# Minibinder substitutions against the C2 domain of phospholipase C delta-3

Target, the C2 domain of human 1-phosphatidylinositol 4,5-bisphosphate phosphodiesterase delta-3: RQPDSTFDPEYPGPPRTTLSIQVLTAQQLPKLNAEKPHSIVDPLVRIEIHGVPADCARQETDYVLNNGFNPRWGQTLQFQLRAPELALVRFVVEDYDATSPNDFVGQFTLPLSSLKQGYRHIHLLS

Starting minibinder, 65 residues: MKKRTGILALIILKKEIKIPYSKKNKKKAKKYREKIIKKVPDGEPAYKIYKDEDAEKYPDGYVDE

The predicted pose of the binder on its target:
Amino acid sequence: RQPDSTFDPEYPGPPRTTLSIQVLTAQQLPKLNAEKPHSIVDPLVRIEIHGVPADCARQETDYVLNNGFNPRWGQTLQFQLRAPELALVRFVVEDYDATSPNDFVGQFTLPLSSLKQGYRHIHLLS
Amino acid sequence: MKKRTGILALIILKKEIKIPYSKKNKKKAKKYREKIIKKVPDGEPAYKIYKDEDAEKYPDGYVDE
């Protein structure tokens, strides 16, 4: 029950925004392993929603084998958000490894309210 | 020290469902996001760049600081 229109992250109400992100391509991904100078990354993209507990989520693309130059995913990831004004979106690129934890390549995090629609570039930080 | 390490190209679509909700909680939302960003790995610098006013100036943006 809600006696007035109050701000309450624990009770955000029903879903109000569907966020769809089609992950197209990447450029300029670095080599990660100096000990293996001919190693090429197998990149995947993870998208995380950080917000009210009910909105927290993460989804990822498949990895692209052996391509740090111009990997192409083309995959669309979708999220339902109950409190979009409270949400942060984190974009992460990792190097896939079948036998050990993936290696971190880079990330960028911004408020969902700052993420504009349409074709966009996200510059990652390591 | 953070280094630039790649560029993602994406298509973003936000489909909003119109539901009665007070938008006068803008200050509380900003304070809440500041609390959350402290728990996000490597996220704090990016959040400081995206104030509401600055978001219109840097829509695709990352500001190098």

The binder's long strand ran between target segments R16–Q27 and G118–L124, hydrogen bonding to both backbones. Its first helix lay against target F7, H50, L86 and L88, and its second against target F108–S114. Structures and binding outcomes were all computed, with nothing measured.

## A29M + Y50W

Under A29M + Y50W, predicted binding was better. Methionine settled against target F7, E85 and L86, which alanine had only grazed. Tryptophan traded tyrosine's contacts with target L110 and S114 for L86, L88 and P111. Either larger side chain may have covered this mostly nonpolar surface more fully. The variant became the current lead.

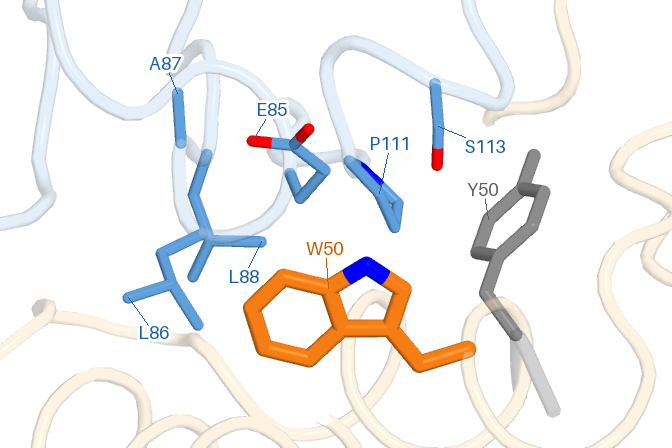
Y50W near target L86, L88 and P111, with the old side chain overlaid in gray, the new one orange and target residues blue. The close-ups each come from a single predicted structure, whose polar contacts are dashed; the discussion ignores those that don't recur across predictions.

## I49A + Y62S

Against the current lead, I49A + Y62S was predicted to be equivalent. Binder position 49 lost its packing with target L110 and P111, and position 62 with target H123, suggesting these contacts were dispensable. Neither substitution was kept.

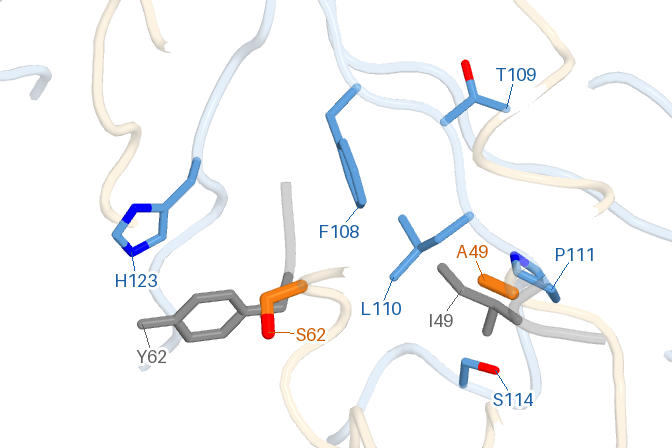
I49A + Y62S near target F108, P111 and H123.

## L8E + R33F

If tested, L8E + R33F was expected to come out level with the current lead. Leucine had packed among target V45, F91, V93 and L124. Glutamate instead hydrogen bonded to target H121 in a shifted pose, the strand apparently slipping by one residue and avoiding a buried charge. Phenylalanine met target L86, L88 and P111. The lead stood.

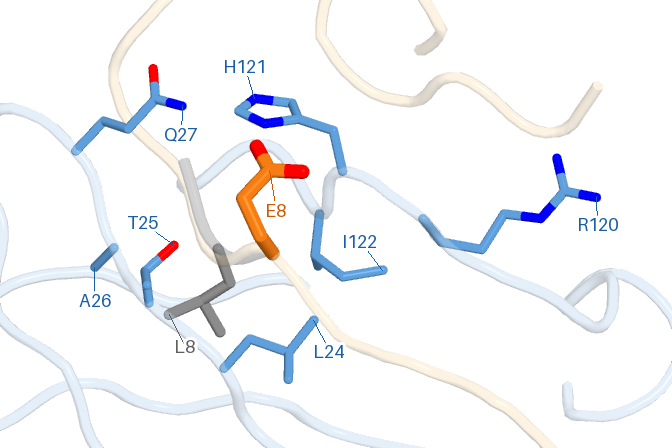
L8E near target L24, T25 and H121.

## L10F + M29Y + Y62F

Under L10F + M29Y + Y62F, modelled binding was worse, and the variant was dropped. Binder F10 reached more target residues, Y29 hydrogen bonded to target E85, and binder F62 stayed against target H123. Nearby strand contacts disappeared, so the ring at position 10 may have crowded its site, though its effect was not isolated.

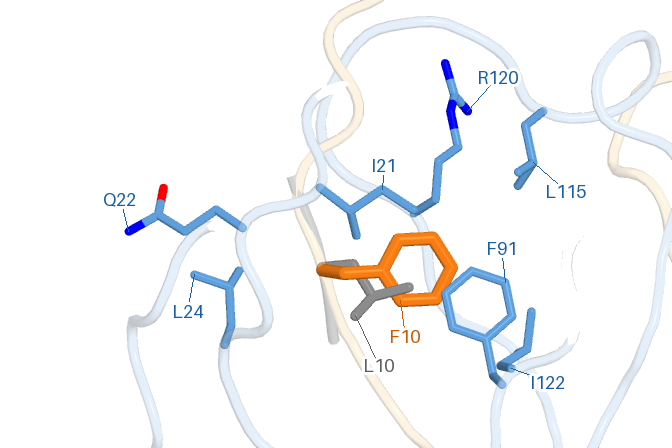
L10F near target I21, F91 and I122.

## I7L + M29R

I7L + M29R was computed to be equivalent to the current lead and was not kept. Leucine preserved the strand's contacts and added packing with target Q27. Arginine still lay against target F7 and L86, presumably through its aliphatic stem, but formed no salt bridge with target E85.

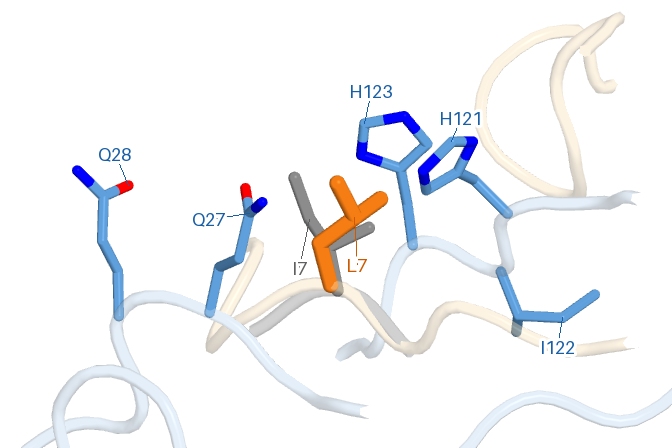
I7L near target Q27, H121 and H123.

## R33K + I36V

R33K + I36V was expected to tie with the current lead in a test. Lysine lost a hydrogen bond to the backbone of target E85, while valine lost target L86 but retained H50, G51 and L88. These conservative helix substitutions were not carried forward.

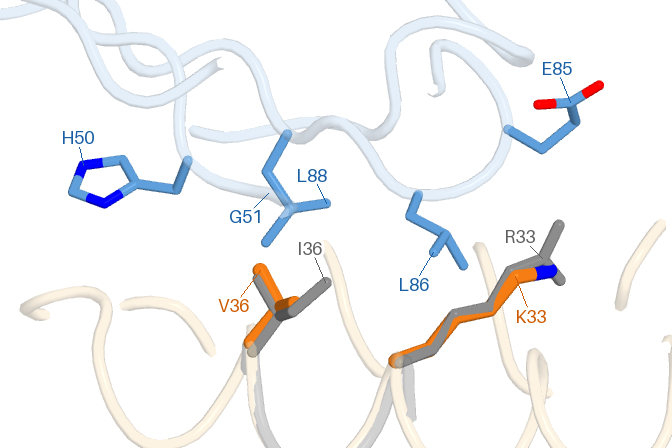
R33K + I36V near target H50, E85 and L88.

## L10D + P41L

Under L10D + P41L, predicted binding was unaffected. Binder position 10 left the hydrophobic cluster of target I21, V23, F91 and I122 for target Y119, and position 41 lost target R90. The pose shifted, again suggesting that the strand slid to keep a carboxylate unburied. The current lead remained.

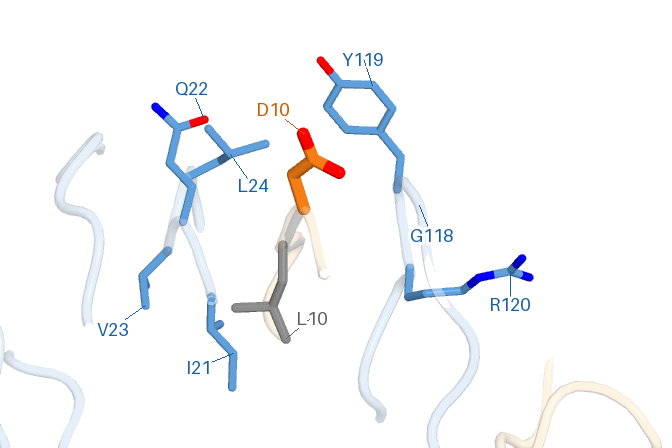
L10D near target Q22 and Y119.

## I7K + M29L

Compared with the current lead, I7K + M29L was modelled as equivalent and was set aside. Lysine added a hydrogen bond to target Q27, consistent with a site that accepts polar groups. Leucine kept target F7 and L86 but lost E85.

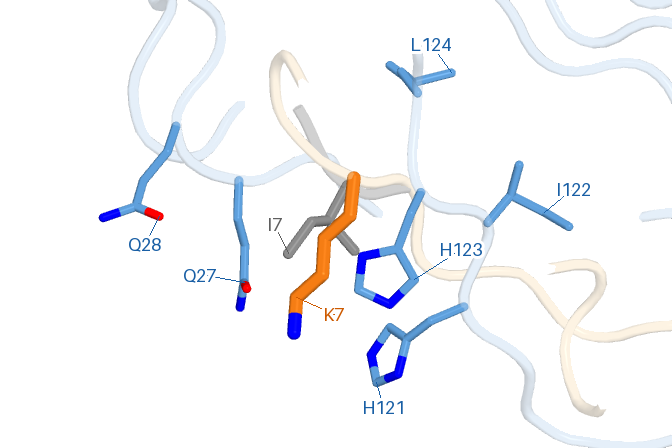
I7K near target Q27, H121 and H123.

## A9S + N25D

If tested, A9S + N25D was expected to come out ahead, and it became the current lead. Serine kept the strand pairing and added a hydrogen bond to target H121, which alanine's methyl could not offer. In the first helix, aspartate hydrogen bonded to target S5 and the backbone of T6 and F7; carboxylates are good partners for hydroxyls and backbone amides. Either could explain the gain.

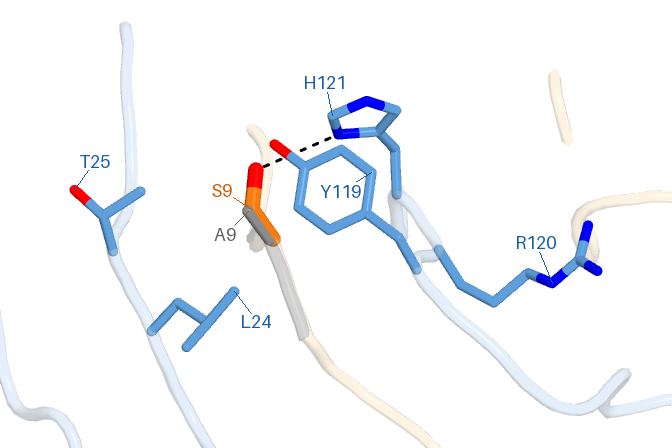
A9S near target T25, Y119 and H121.

## L13M + I19T + Y21E

Under L13M + I19T + Y21E, computed binding was worse. Methionine kept the backbone pairing with target S20, and threonine hydrogen bonded to target R16. Glutamate lost tyrosine's bond to that arginine and put a negative charge beside target E85, making repulsion a plausible cause. None was kept.

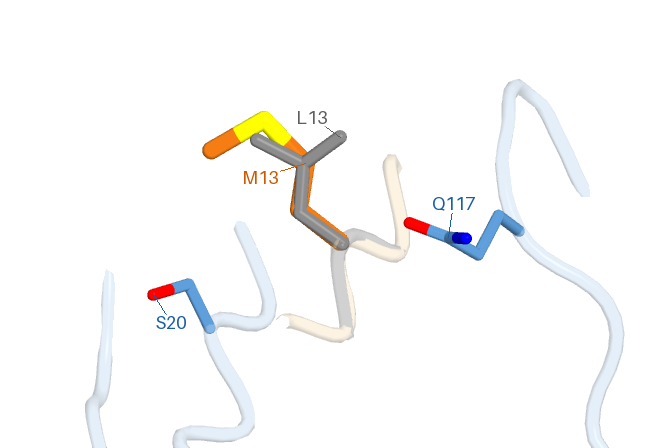
L13M near target S20 and Q117.

## K2N + E16I + P59L

K2N + E16I + P59L was predicted to match the current lead, which stayed. Asparagine largely withdrew from target L125, isoleucine moved from target T17 to P84 and L112, and leucine replaced a backbone bond to target R120 with packing against L110. Gains and losses may have cancelled.

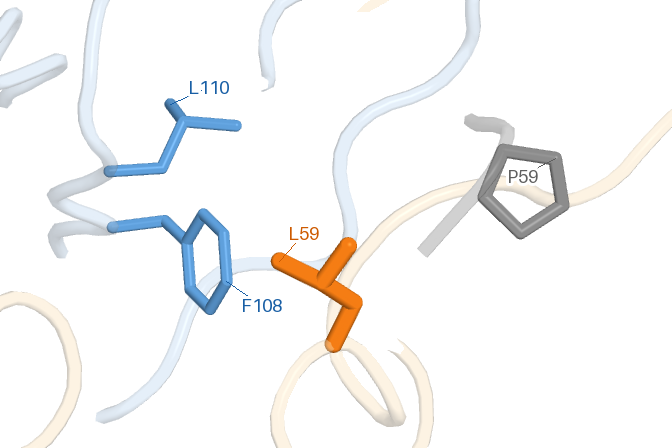
P59L near target F108 and L110, with the old binder overlaid on the new pose.

## L13I + P45I

In a test, L13I + P45I was expected to finish ahead, and it became the current lead. Binder position 13 still paired with target S20, and position 45 still rested on target F108, so the contacts did not explain the gain. Isoleucine's preference for strands may have helped at position 13.

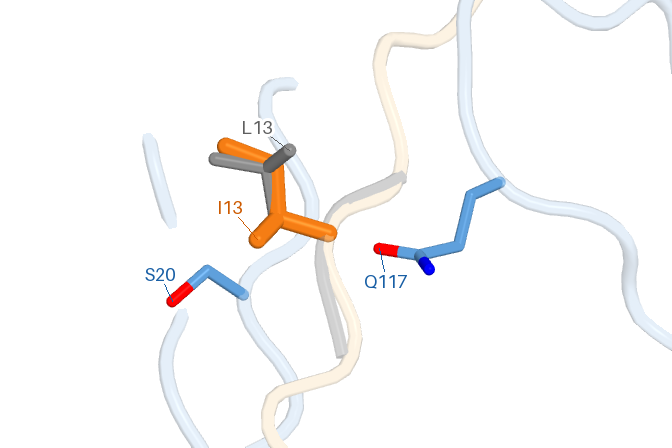
L13I near target S20 and Q117.

## L8G + M29F

Under L8G + M29F, predicted binding was far worse, and both were discarded. Glycine gave up leucine's packing with target V45, W73, F91, V93 and L124, whereas phenylalanine kept methionine's partners. Glycine was the likelier cause: unlike the glutamate tolerated earlier, it offered no alternative side-chain contact and probably loosened the strand.

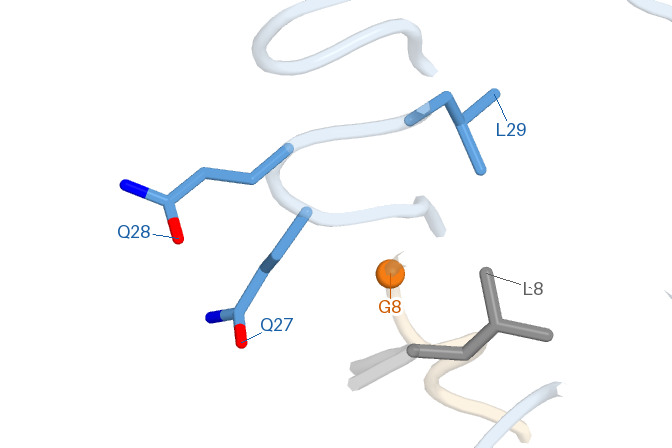
L8G near target Q27, Q28 and L29, with the old binder overlaid on the new pose.

## V40T + G43P + A55K

Against the current lead, V40T + G43P + A55K was modelled as stronger and replaced it. Threonine kept target H50 and added L88, while binder A46 gained target L110. Neither proline nor lysine touched the target consistently. Proline may have steadied the start of the second helix, but no substitution could be credited alone.

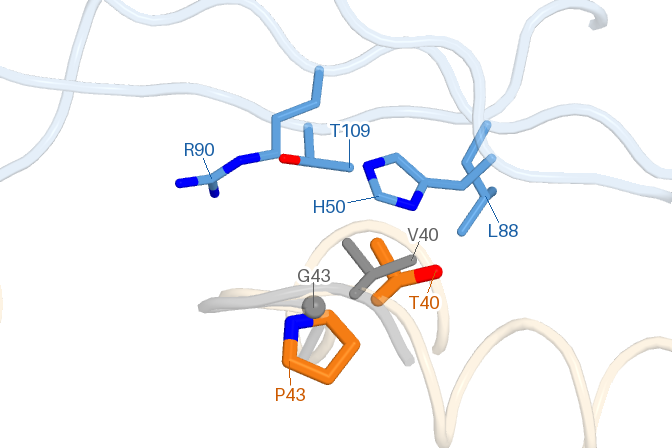
V40T + G43P near target H50, L88 and R90.

## T5V + I7K + I11K

If tested, T5V + I7K + I11K was expected to draw level with the current lead. Valine kept threonine's contacts, binder K7 added packing with target Q27, and binder K11 exchanged target L24 for Y119. Backbone pairing survived at all three, perhaps explaining the tolerance. The lead was unchanged.

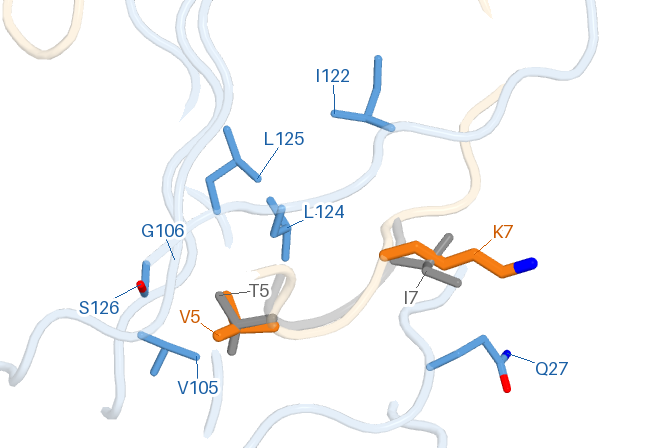
T5V + I7K near target Q27, L124 and L125.

## A46S + I49H

Under A46S + I49H, modelled binding was far worse, and neither was retained. Alanine had fitted against target L88, T109 and L110, but serine only brushed T109. Histidine left target P111 for F108, and binder W50 lost target L86. Since alanine had been tolerated at position 49, added polarity on this helix face seemed a likelier cause than losing isoleucine.

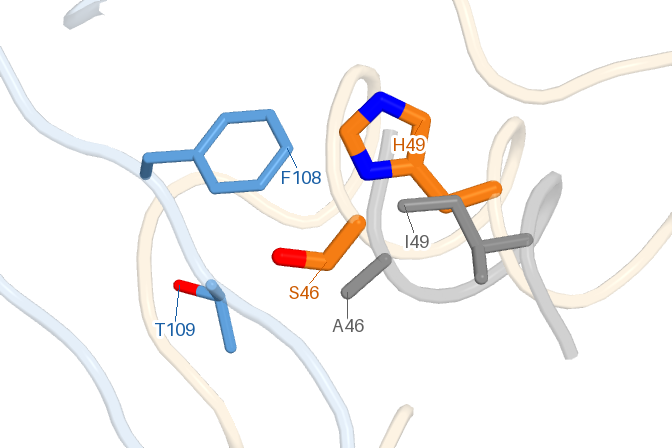
A46S + I49H near target F108 and T109, with the old binder overlaid on the new pose.

## K15S + W50M

K15S + W50M was predicted to be weaker than the current lead and was dropped. Serine preserved the backbone pairing with target T18. Methionine lost target L86 and L88 and scarcely reached P111, suggesting that this patch favored tryptophan's broad ring.

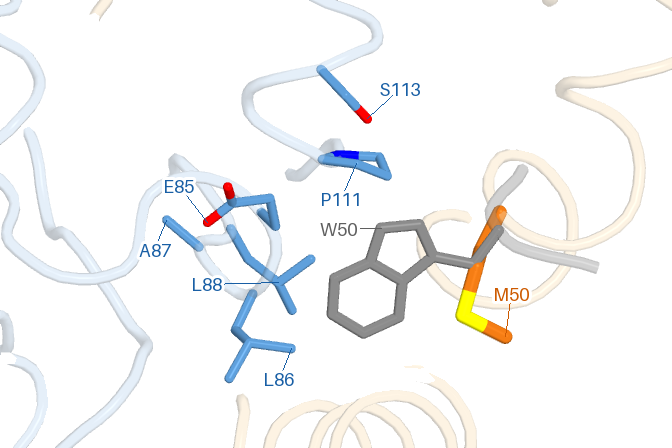
W50M near target L86, L88 and P111.

## Final design

The best design combined A9S + L13I + N25D + M29 (from A29M) + V40T + G43P + P45I + Y50W + A55K. Its predicted binding was far better than the start's, and its interface was modelled with confidence.

Final sequence: MKKRTGILSLIIIKKEIKIPYSKKDKKKMKKYREKIIKKTPDPEIAYKIWKDEDKEKYPDGYVDE

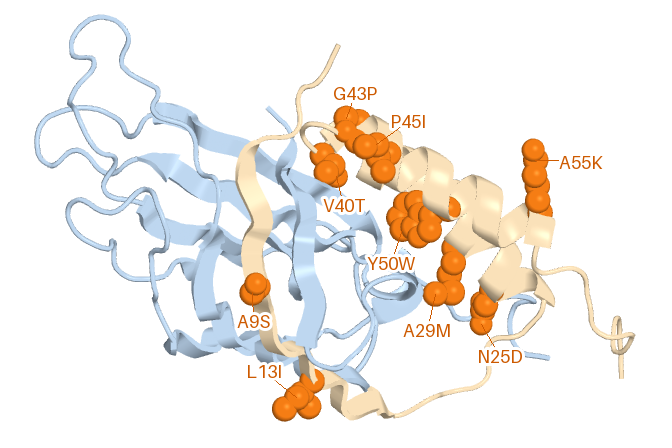
The final complex, with the target pale blue, the binder pale orange and substituted side chains as orange spheres.

## What the target wants

The predictions favored a strand paired along both edges, with binder L8 and L10 reaching the hydrophobic residues around target F91 and a small hydroxyl at position 9 beside target H121. Binder positions 7 and 11 tolerated lysine.

Beyond the strand, they favored an acceptor at binder position 25 for target S5–F7, a sizeable side chain at 29, alanine at 46 and tryptophan at 50, the last three covering the surface around target L86 and L88.

They argued against glycine at binder position 8, an acid facing target E85, polar residues together at 46 and 49, and possibly an aromatic ring at 10. Acids at 8 or 10 were tolerated only with a shifted pose. Every variant combined substitutions, so these preferences remained inferences.